Student: A lone tryptophan sits on a strand in this site, with an arginine close by. The target is a DUF2442 domain containing protein from Laribacter, or possibly one domain of it, and the binder is a nanobody, numbered sequentially along its chain.

Target: MTARLTQVLPLHGQRMIVGFDNGISATLWLSRVTAGMQEDFSALADPALFRSATVSDNQVVWSNGLKLSGEQLYAHARGQH

Starting nanobody: DVQLVESGGGLVQAGGSLRLSCAASGFTFSKYEMYWGRQAPGKGREWVSGIDPKSKYPAYASSVKGRFTISRDNAKNTLYLQMNNLKPEDTALYYCVKLKSNEEDYYPDPFQKAYWGQGTQVTVSS

The two are predicted to dock like this:
């Protein structure tokens, strides 16, 4: 069962807290979530860009157009990746 | 024992300001990331803001960014939230939050692995 993303708090060290509409929340490392993806997330090393994270349409979206799906993030929050 | 005591809530008109405080004891405050959470009537708890031990990297939920400012005074073991341009949707019980484990954990459930205070009520009228 998958819940929908409701919050993201970008933290220092390229970590973020994500929250879901079923009350689940987790602290995630960007490097672990993006491991094995073909997209290049290296631009997010810039703290100002990383802090631009918002939730849109069940995704975390950064101002440069990079995004991560809520389904992928939920799997990581549950420890199921 | 970890204790977190929030204060500074109240009734305020939309557009107004409040400053919340959280007095912390029972742990080495200066070593921990600290957070504010809130719970609006009929809704689940949500994160509002967080701050690292040295105040170099404040974090905000997008709904409050630009209006709220988190800060801490490690000498006084106190966490603050300055809330400006308050809106009716900011009405909630506001909690000071300390995670039970260190910030390095990969995926702990912060709601179940955190200490939450009793909360301070903020009510914003239109």
């Amino acid at each position: 069962m998958t819940a929908r993303l409701t919050q993201v708090l970008p933290l220092h060290g390229q970590r973020m807290i994500v929250g879901f509409d079923n009350g689940i929340s987790a602290t995630l490392w960007l490097s672990r979530v993006t491991a094995g993806m073909q997209e290049d997330f290296s631009a997010l090393a810039d703290p100002a860009l990383f802090r631009s994270a918002t939730v849109s349409d069940n995704q975390v979206v950064w101002s440069n157009g990079l995004k991560l799906s809520g389904e992928q993030l939920y799997a990581h929050a549950r420890g199921q990746h | 024992d970890v204790q977190l005591v929030e204060s500074g809530g109240g009734l305020v008109q939309a557009g107004g300001s409040l400053r919340l405080s959280c007095a912390a004891s029972g742990f080495t405050f200066s070593k921990y990331e600290m957070y504010w959470g809130r719970q609006a009537p009929g809704k689940g708890r949500e994160w509002v803001s967080g701050i690292d031990p040295k105040s170099k990297y404040p974090a905000y939920a997008s709904s409050v960014k630009g209006r709220f400012t988190i800060s801490r005074d490690n000498a006084k073991n106190t966490l603050y939230l300055q809330m400006n341009n308050l809106k009716p949707e900011d009405t909630a019980l506001y909690y000071c939050v300390k995670l039970k484990s260190n910030e390095e954990d990969y995926y702990p459930d912060p709601f179940q692995k955190a200490y939450w205070g009793q909360g301070t009520q903020v009510t914003v009228s239109s």

How do they meet?

Tutor: All structures here are computed, and each effect comes from a model's assessment of the interface, not from measurement. The nanobody's Tyr35 and framework Trp47 cover a hydrophobic patch around target Ile17. Its Glu33 forms a salt bridge with target Arg15, while CDR3 lies along target Ser25 and Ala26 and reaches Arg32. Each trial mutates the incumbent, the best design so far.

Student: What do Tyr35Met in CDR1 and Asp52Leu in CDR2 do?

Tutor: They make a poorer predicted binder. Tyr35 rests on target Ile17, which methionine only grazes. Leu52 keeps the contact with target His12 and adds Arg51, but binder Lys65 loses its hydrogen bond to that arginine's backbone. Either mutation could be responsible.

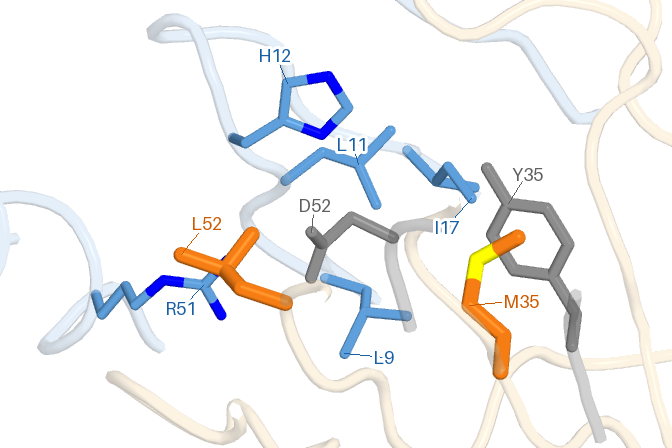
Tyr35Met and Asp52Leu near target Leu9, Leu11, His12, Ile17 and Arg51, with old side chains gray, new ones orange and target residues blue. Throughout, dashed lines are the polar contacts of just the one model drawn; the text follows the consensus of the predictions, so the two can differ.

Student: And Tyr106Arg with Tyr107Asn, in CDR3?

Tutor: The prediction is about level. Arg106 still lies against target Arg32, though now with like charges close together. Asn107 trades the tyrosine's contact with target Gly79 for a brush with Ala26 and Thr27. Neither ring seems essential in this design.

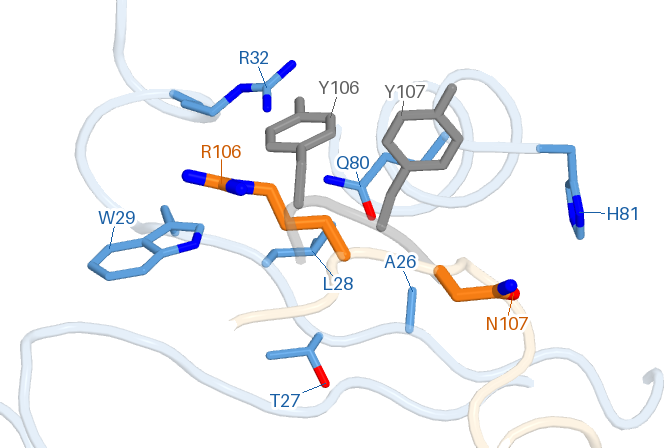
Tyr106Arg and Tyr107Asn near target Ala26, Thr27 and Arg32.

Student: What about Gly50Asp in CDR2, with Tyr107Phe and Pro108His?

Tutor: That variant is predicted to bind far worse. The model cannot place it reliably, so its contacts are unknown. Gly50 sits beside target Leu9, where a charge might be hard to accommodate, but the mutations cannot be separated.

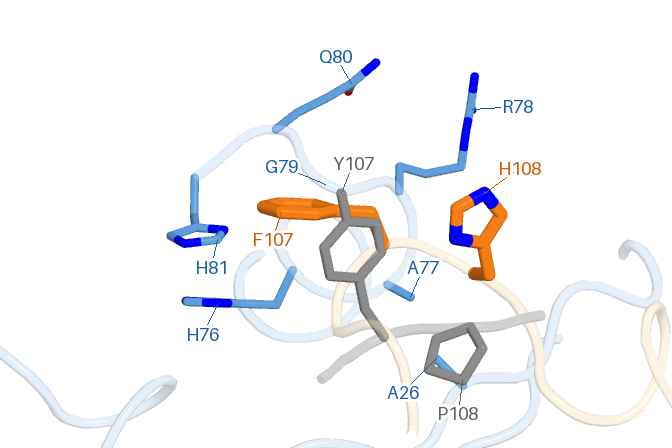
Tyr107Phe and Pro108His near target Ala26 and His76 through His81, with the variant laid onto the earlier pose.

Student: How does Pro110Leu fare in CDR3?

Tutor: It comes out ahead in the prediction and becomes the incumbent. Leucine keeps proline's contacts with target Ser25 and Ala26, reaches Ile17, and makes a backbone-to-backbone hydrogen bond with Ser25. Proline has no amide hydrogen to donate, so the gain plausibly combines a freed backbone donor with more hydrophobic coverage.

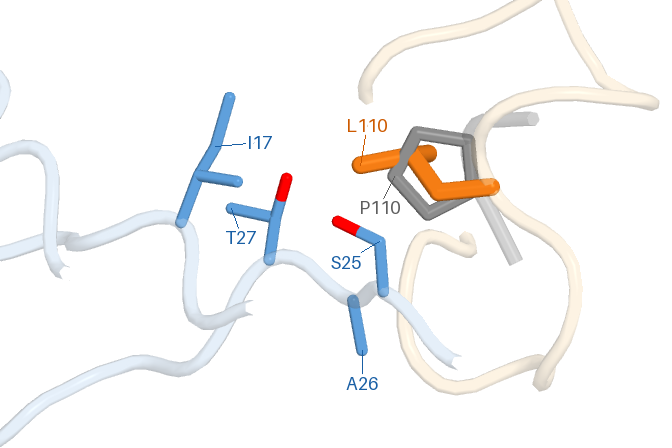
Pro110Leu beside target Ile17, Ser25, Ala26 and Thr27.

Student: What if CDR3 takes Glu103Asp and Asp105Glu?

Tutor: The pair is predicted to be harmless, with no clear gain. Either acid at 103 only skims target Trp29. Asp105 hardly reaches target Thr27, whereas the longer glutamate forms a salt bridge with Arg32. That new bridge is not enough to displace the incumbent.

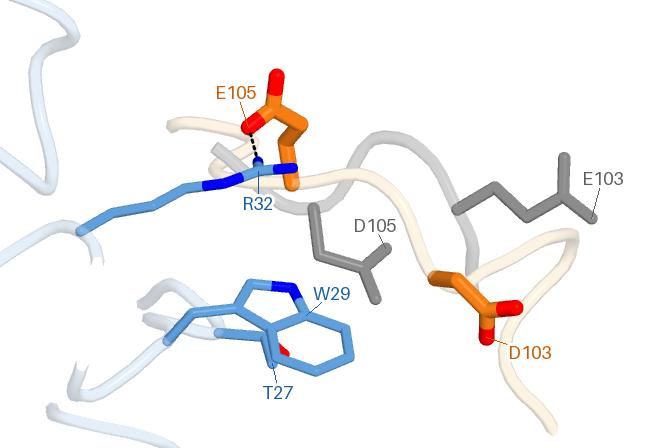
Glu103Asp and Asp105Glu near target Thr27, Trp29 and Arg32.

Student: And Tyr35Met with Tyr106His?

Tutor: Predicted binding hardly changes. Met35 keeps target Ile17 but gives up Leu9. His106 exchanges the tyrosine's packing and hydrogen bond with target Arg32 for contact with Leu28 and a hydrogen bond to the His76 backbone. So methionine can be tolerated at 35, at least in this company.

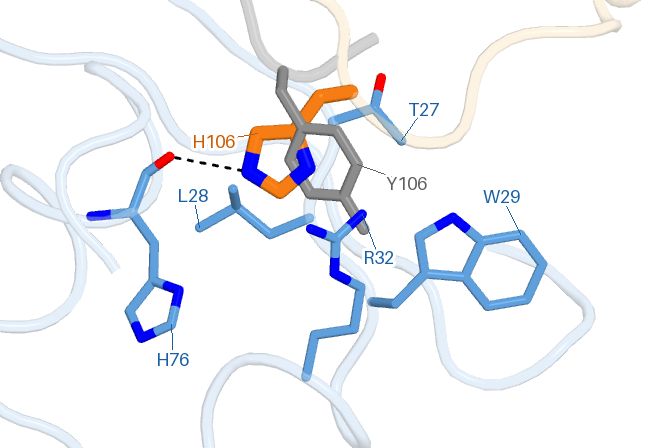
Tyr106His among target Leu28, Arg32 and His76.

Student: What happens with Glu33Tyr, Tyr35Arg and, in CDR2, Ala59Phe?

Tutor: They come out far behind in the prediction. Tyr33 cannot keep the salt bridge to target Arg15, and Arg35 brings charge against Ile17. Phe59 covers target Leu9, Leu11 and Ile17 as alanine does not, but the pose shifts and binder Trp47 and Leu110 both leave Ile17. Crowding and misplaced charge may both contribute.

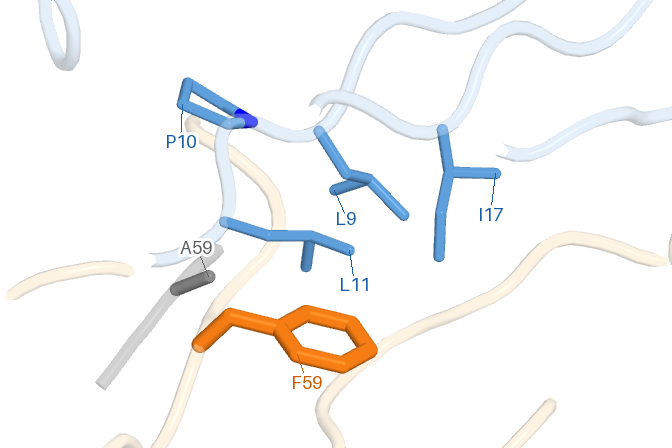
Ala59Phe against target Leu9, Pro10, Leu11 and Ile17.

Student: How about Pro58Ser in CDR2, with Tyr106Trp and Leu110Tyr?

Tutor: This is a poorer predicted binder. Position 58 stays at the fringe of target Arg51, while neither Trp106 nor Tyr110 holds a stable contact. Their hydrogen bonds to target Arg32 and Ser25 disappear, along with leucine's packing. The larger rings may fit badly, though neither is tested alone.

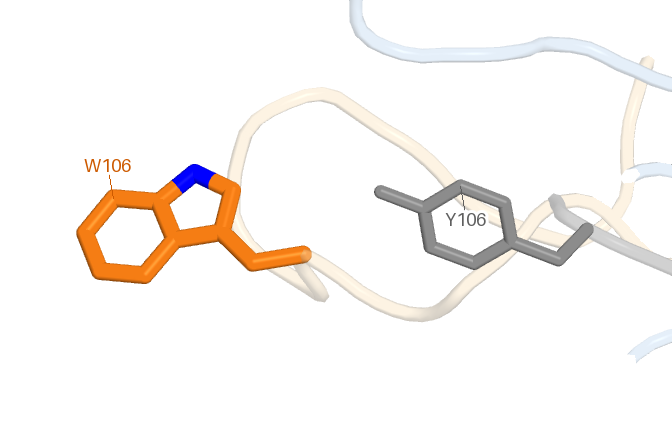
Tyr106Trp, with the old binder laid onto the new pose and no target residue near enough to draw.

Student: And Tyr35His, Tyr57Phe in CDR2, and Tyr106Arg?

Tutor: Together they are predicted to be harmful. The smaller, more polar His35 leaves target Leu9 and Ile17 for Leu11. Phe57 retains target Leu11, His12 and Arg51 but loses Pro47. Arg106 replaces a hydrogen bond to target Arg32 with like charge nearby. It is tolerated in an earlier trial, so I suspect the other mutations more.

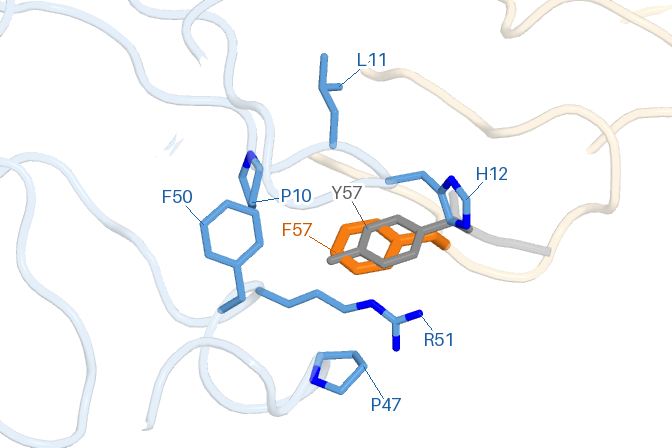
Tyr57Phe near target Leu11, His12, Pro47 and Arg51.

Student: What comes of Glu33Ser, Tyr35Lys and Asp105Ser?

Tutor: A far poorer predicted binder, with no dependable pose. Asp105 has little contact to lose. Removing target Arg15's acidic partner and putting lysine at the hydrophobic patch are likelier causes, but that is inference.

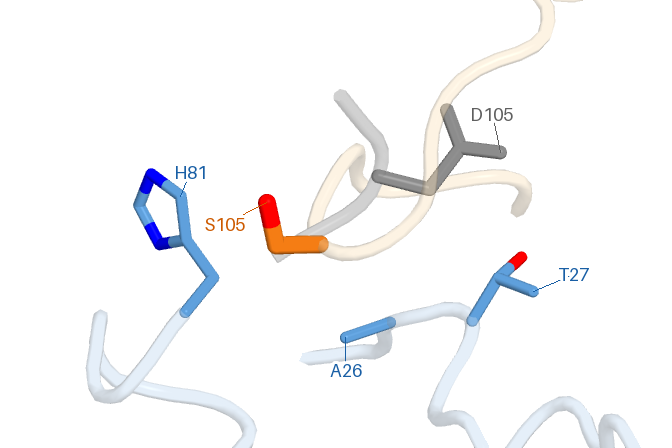
Asp105Ser near target Ala26, Thr27 and His81.

Student: Suppose we take Tyr35Ser, Pro58Trp and Ala59Tyr?

Tutor: The design falls far behind in the prediction. Ser35 and Trp58 make no lasting contact. Tyr59 takes over target Leu9 and Ile17 and covers Leu11, but binder Lys65 loses its hydrogen bond and Leu110 stops packing on target Ser25. A ring at 59 apparently cannot make up for these losses.

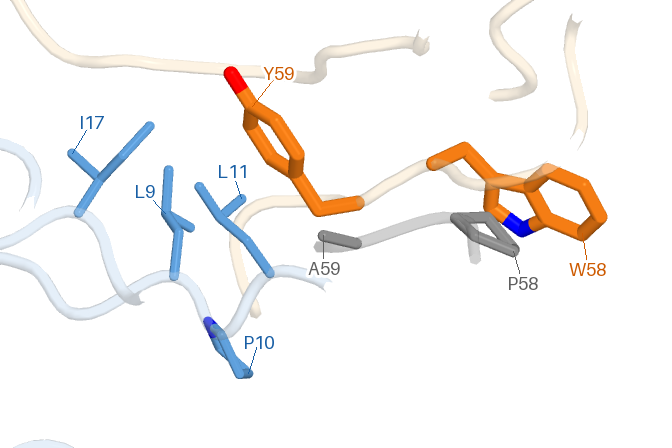
Pro58Trp and Ala59Tyr near target Leu9, Pro10, Leu11 and Ile17.

Student: And Tyr35His with Asp52Pro?

Tutor: These are predicted to be very harmful, and no trustworthy pose emerges. Histidine may cover target Leu9 and Ile17 less well than tyrosine. Asp52 only grazes target His12, so any cost of proline might come from distorting CDR2.

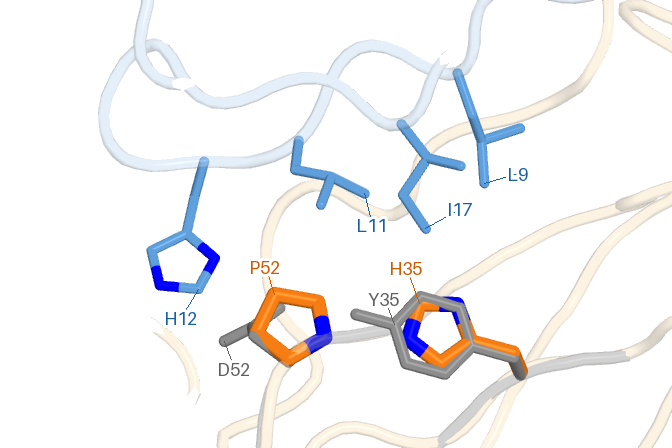
Tyr35His and Asp52Pro near target Leu9, Leu11, His12 and Ile17, with the variant laid onto the earlier pose.

Student: What does Tyr106Ile do alone?

Tutor: It is predicted to bind about as well as the incumbent. Isoleucine gives up target Arg32 and just brushes Thr27. Meanwhile binder Asp105 settles against target Trp29 and Arg32, which may compensate.

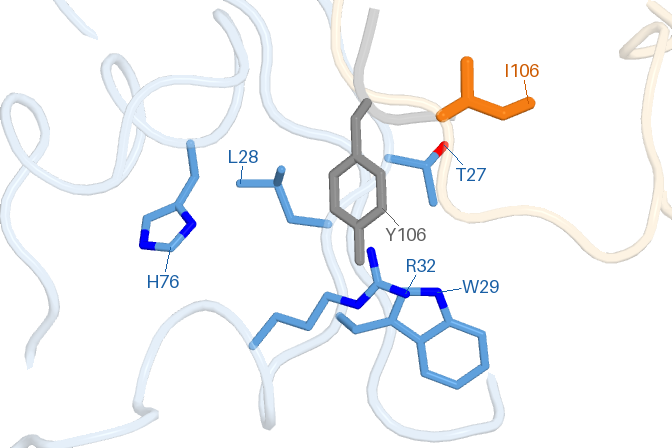
Tyr106Ile near target Thr27, Trp29 and Arg32.

Student: And Asp52Met?

Tutor: It comes out even in the prediction. Methionine lies against target His12, which aspartate scarcely reaches, but the extra contact brings no evident benefit. The acid at 52 seems dispensable.

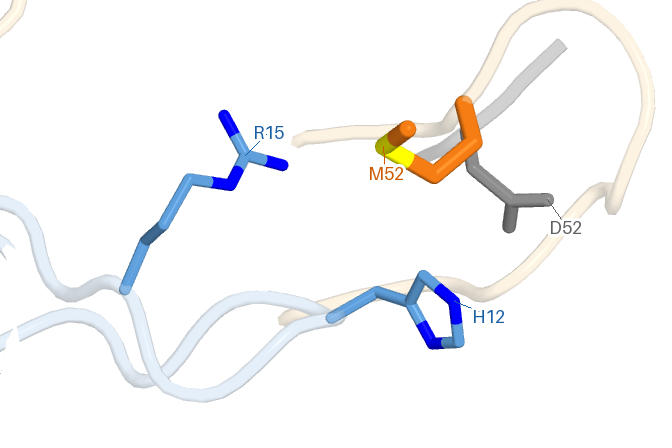
Asp52Met beside target His12 and Arg15.

Student: What about Tyr106Phe?

Tutor: That mutation is predicted to be harmless. Without the hydroxyl, the hydrogen bond to target Arg32 goes, and the ring rests on Ala77 instead. Tyr106's hold on the arginine appears replaceable.

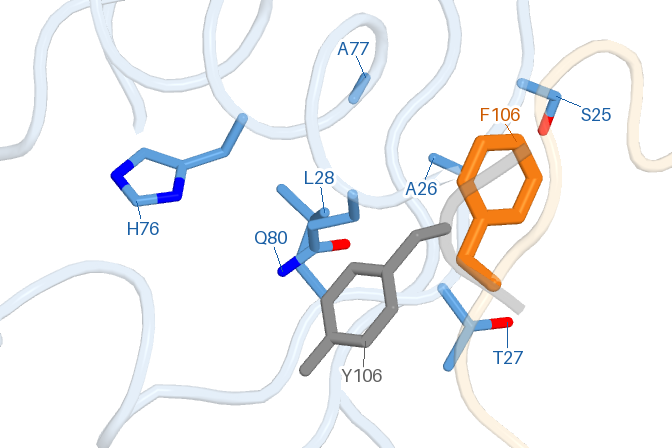
Tyr106Phe near target Thr27, Leu28, His76 and Ala77.

Student: How do Asp105Glu, Tyr106Ile and Pro108Tyr fare together?

Tutor: They give a better predicted binder, the new incumbent. Glu105, unlike the loosely placed aspartate, lies along target Thr27 to Trp29, hydrogen bonds to the Trp29 backbone and forms a salt bridge with Arg32. Ile106 leaves that arginine and pairs its backbone with target Thr27. Where proline makes only glancing contacts, Tyr108 packs on target Ile24 and bonds backbone to backbone with Ala77. Binder Tyr107 also gains target Leu28 and His76.

The whole loop seems to seat more closely. Glu105 and Ile106 bring no gain in their earlier trials, but Pro108Tyr is never isolated, so the credit goes to the combination.

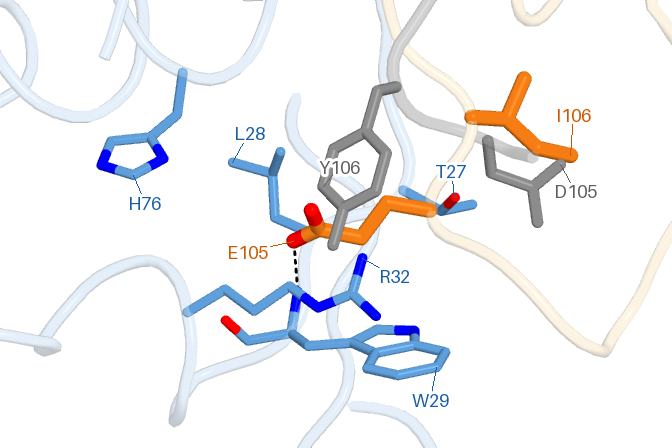
Asp105Glu and Tyr106Ile beside target Thr27, Leu28, Trp29 and Arg32.

Student: And Tyr35Ile with Leu110Phe?

Tutor: The pair is predicted to bind much worse. Ile35 only skims target Ile17, where tyrosine packs. Phe110 keeps target Ile17 and Ser25 but loses Ala26, Thr27 and the backbone hydrogen bond. Binder Trp47 also loses its bond to target Ser25, and Tyr57 leaves Leu11 and His12. Both replacements are hydrophobic, which suggests shape matters here too.

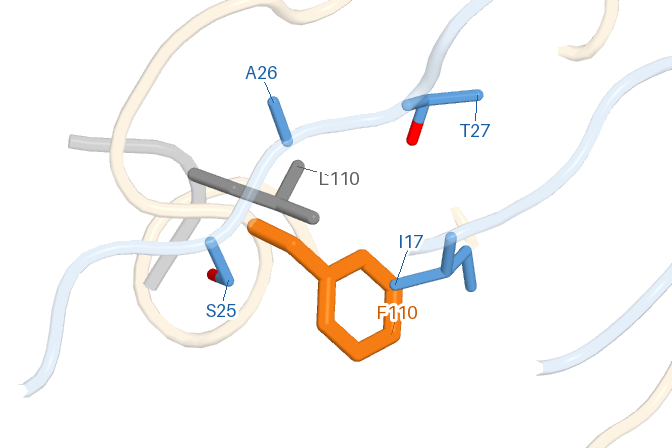
Leu110Phe beside target Ile17, Ser25, Ala26 and Thr27.

Student: What about Glu103Gly and Asp109Asn in CDR3?

Tutor: They come out ahead in the prediction and are kept. Both positions remain peripheral, 103 near target Trp29 and now Arg15, and 109 near Ser25. Binder Tyr35 regains target Leu9, while Glu105 loses its packing on Thr27. These contacts do not readily explain the gain; reduced negative charge or a more flexible loop might contribute.

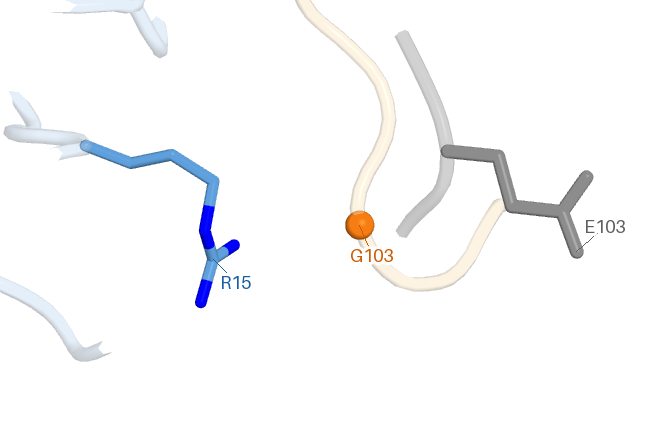
Glu103Gly near target Arg15.

Student: Which design is best overall?

Tutor: That one, carrying Glu103Gly, Asp105Glu, Tyr106Ile, Pro108Tyr, Asp109Asn and Pro110Leu, all in CDR3. It is a far better predicted binder than the start, and the model is confident of its interface.

Final nanobody: DVQLVESGGGLVQAGGSLRLSCAASGFTFSKYEMYWGRQAPGKGREWVSGIDPKSKYPAYASSVKGRFTISRDNAKNTLYLQMNNLKPEDTALYYCVKLKSNGEEIYYNLFQKAYWGQGTQVTVSS

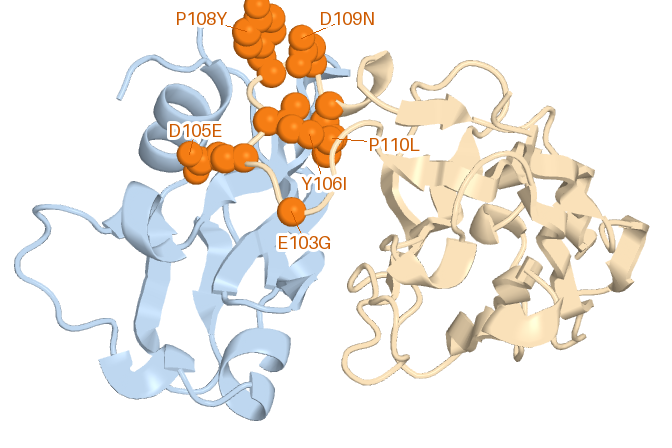
The whole final complex, with the target pale blue, the binder pale orange and side chains that differ from the start as orange spheres.

Student: So what does this target want from a binder?

Tutor: The predictions favor hydrophobic cover over target Leu9, Leu11 and Ile17, shared among binder Tyr35, Trp47, Tyr57 and Leu110, with Glu33 and Glu105 facing target Arg15 and Arg32. They also favor a CDR3 whose backbone hydrogen bonds to target Ser25, Thr27 and Ala77, with leucine at 110 and tyrosine at 108 in place of prolines. Binder position 106 accepts varied side chains, and the acids at 103 and 109 are not needed.

They disfavor variants with charged or small polar residues at 35, rings at 59 or 110, or no acid at 33. Those mutations all come in combinations, so their individual costs remain uncertain.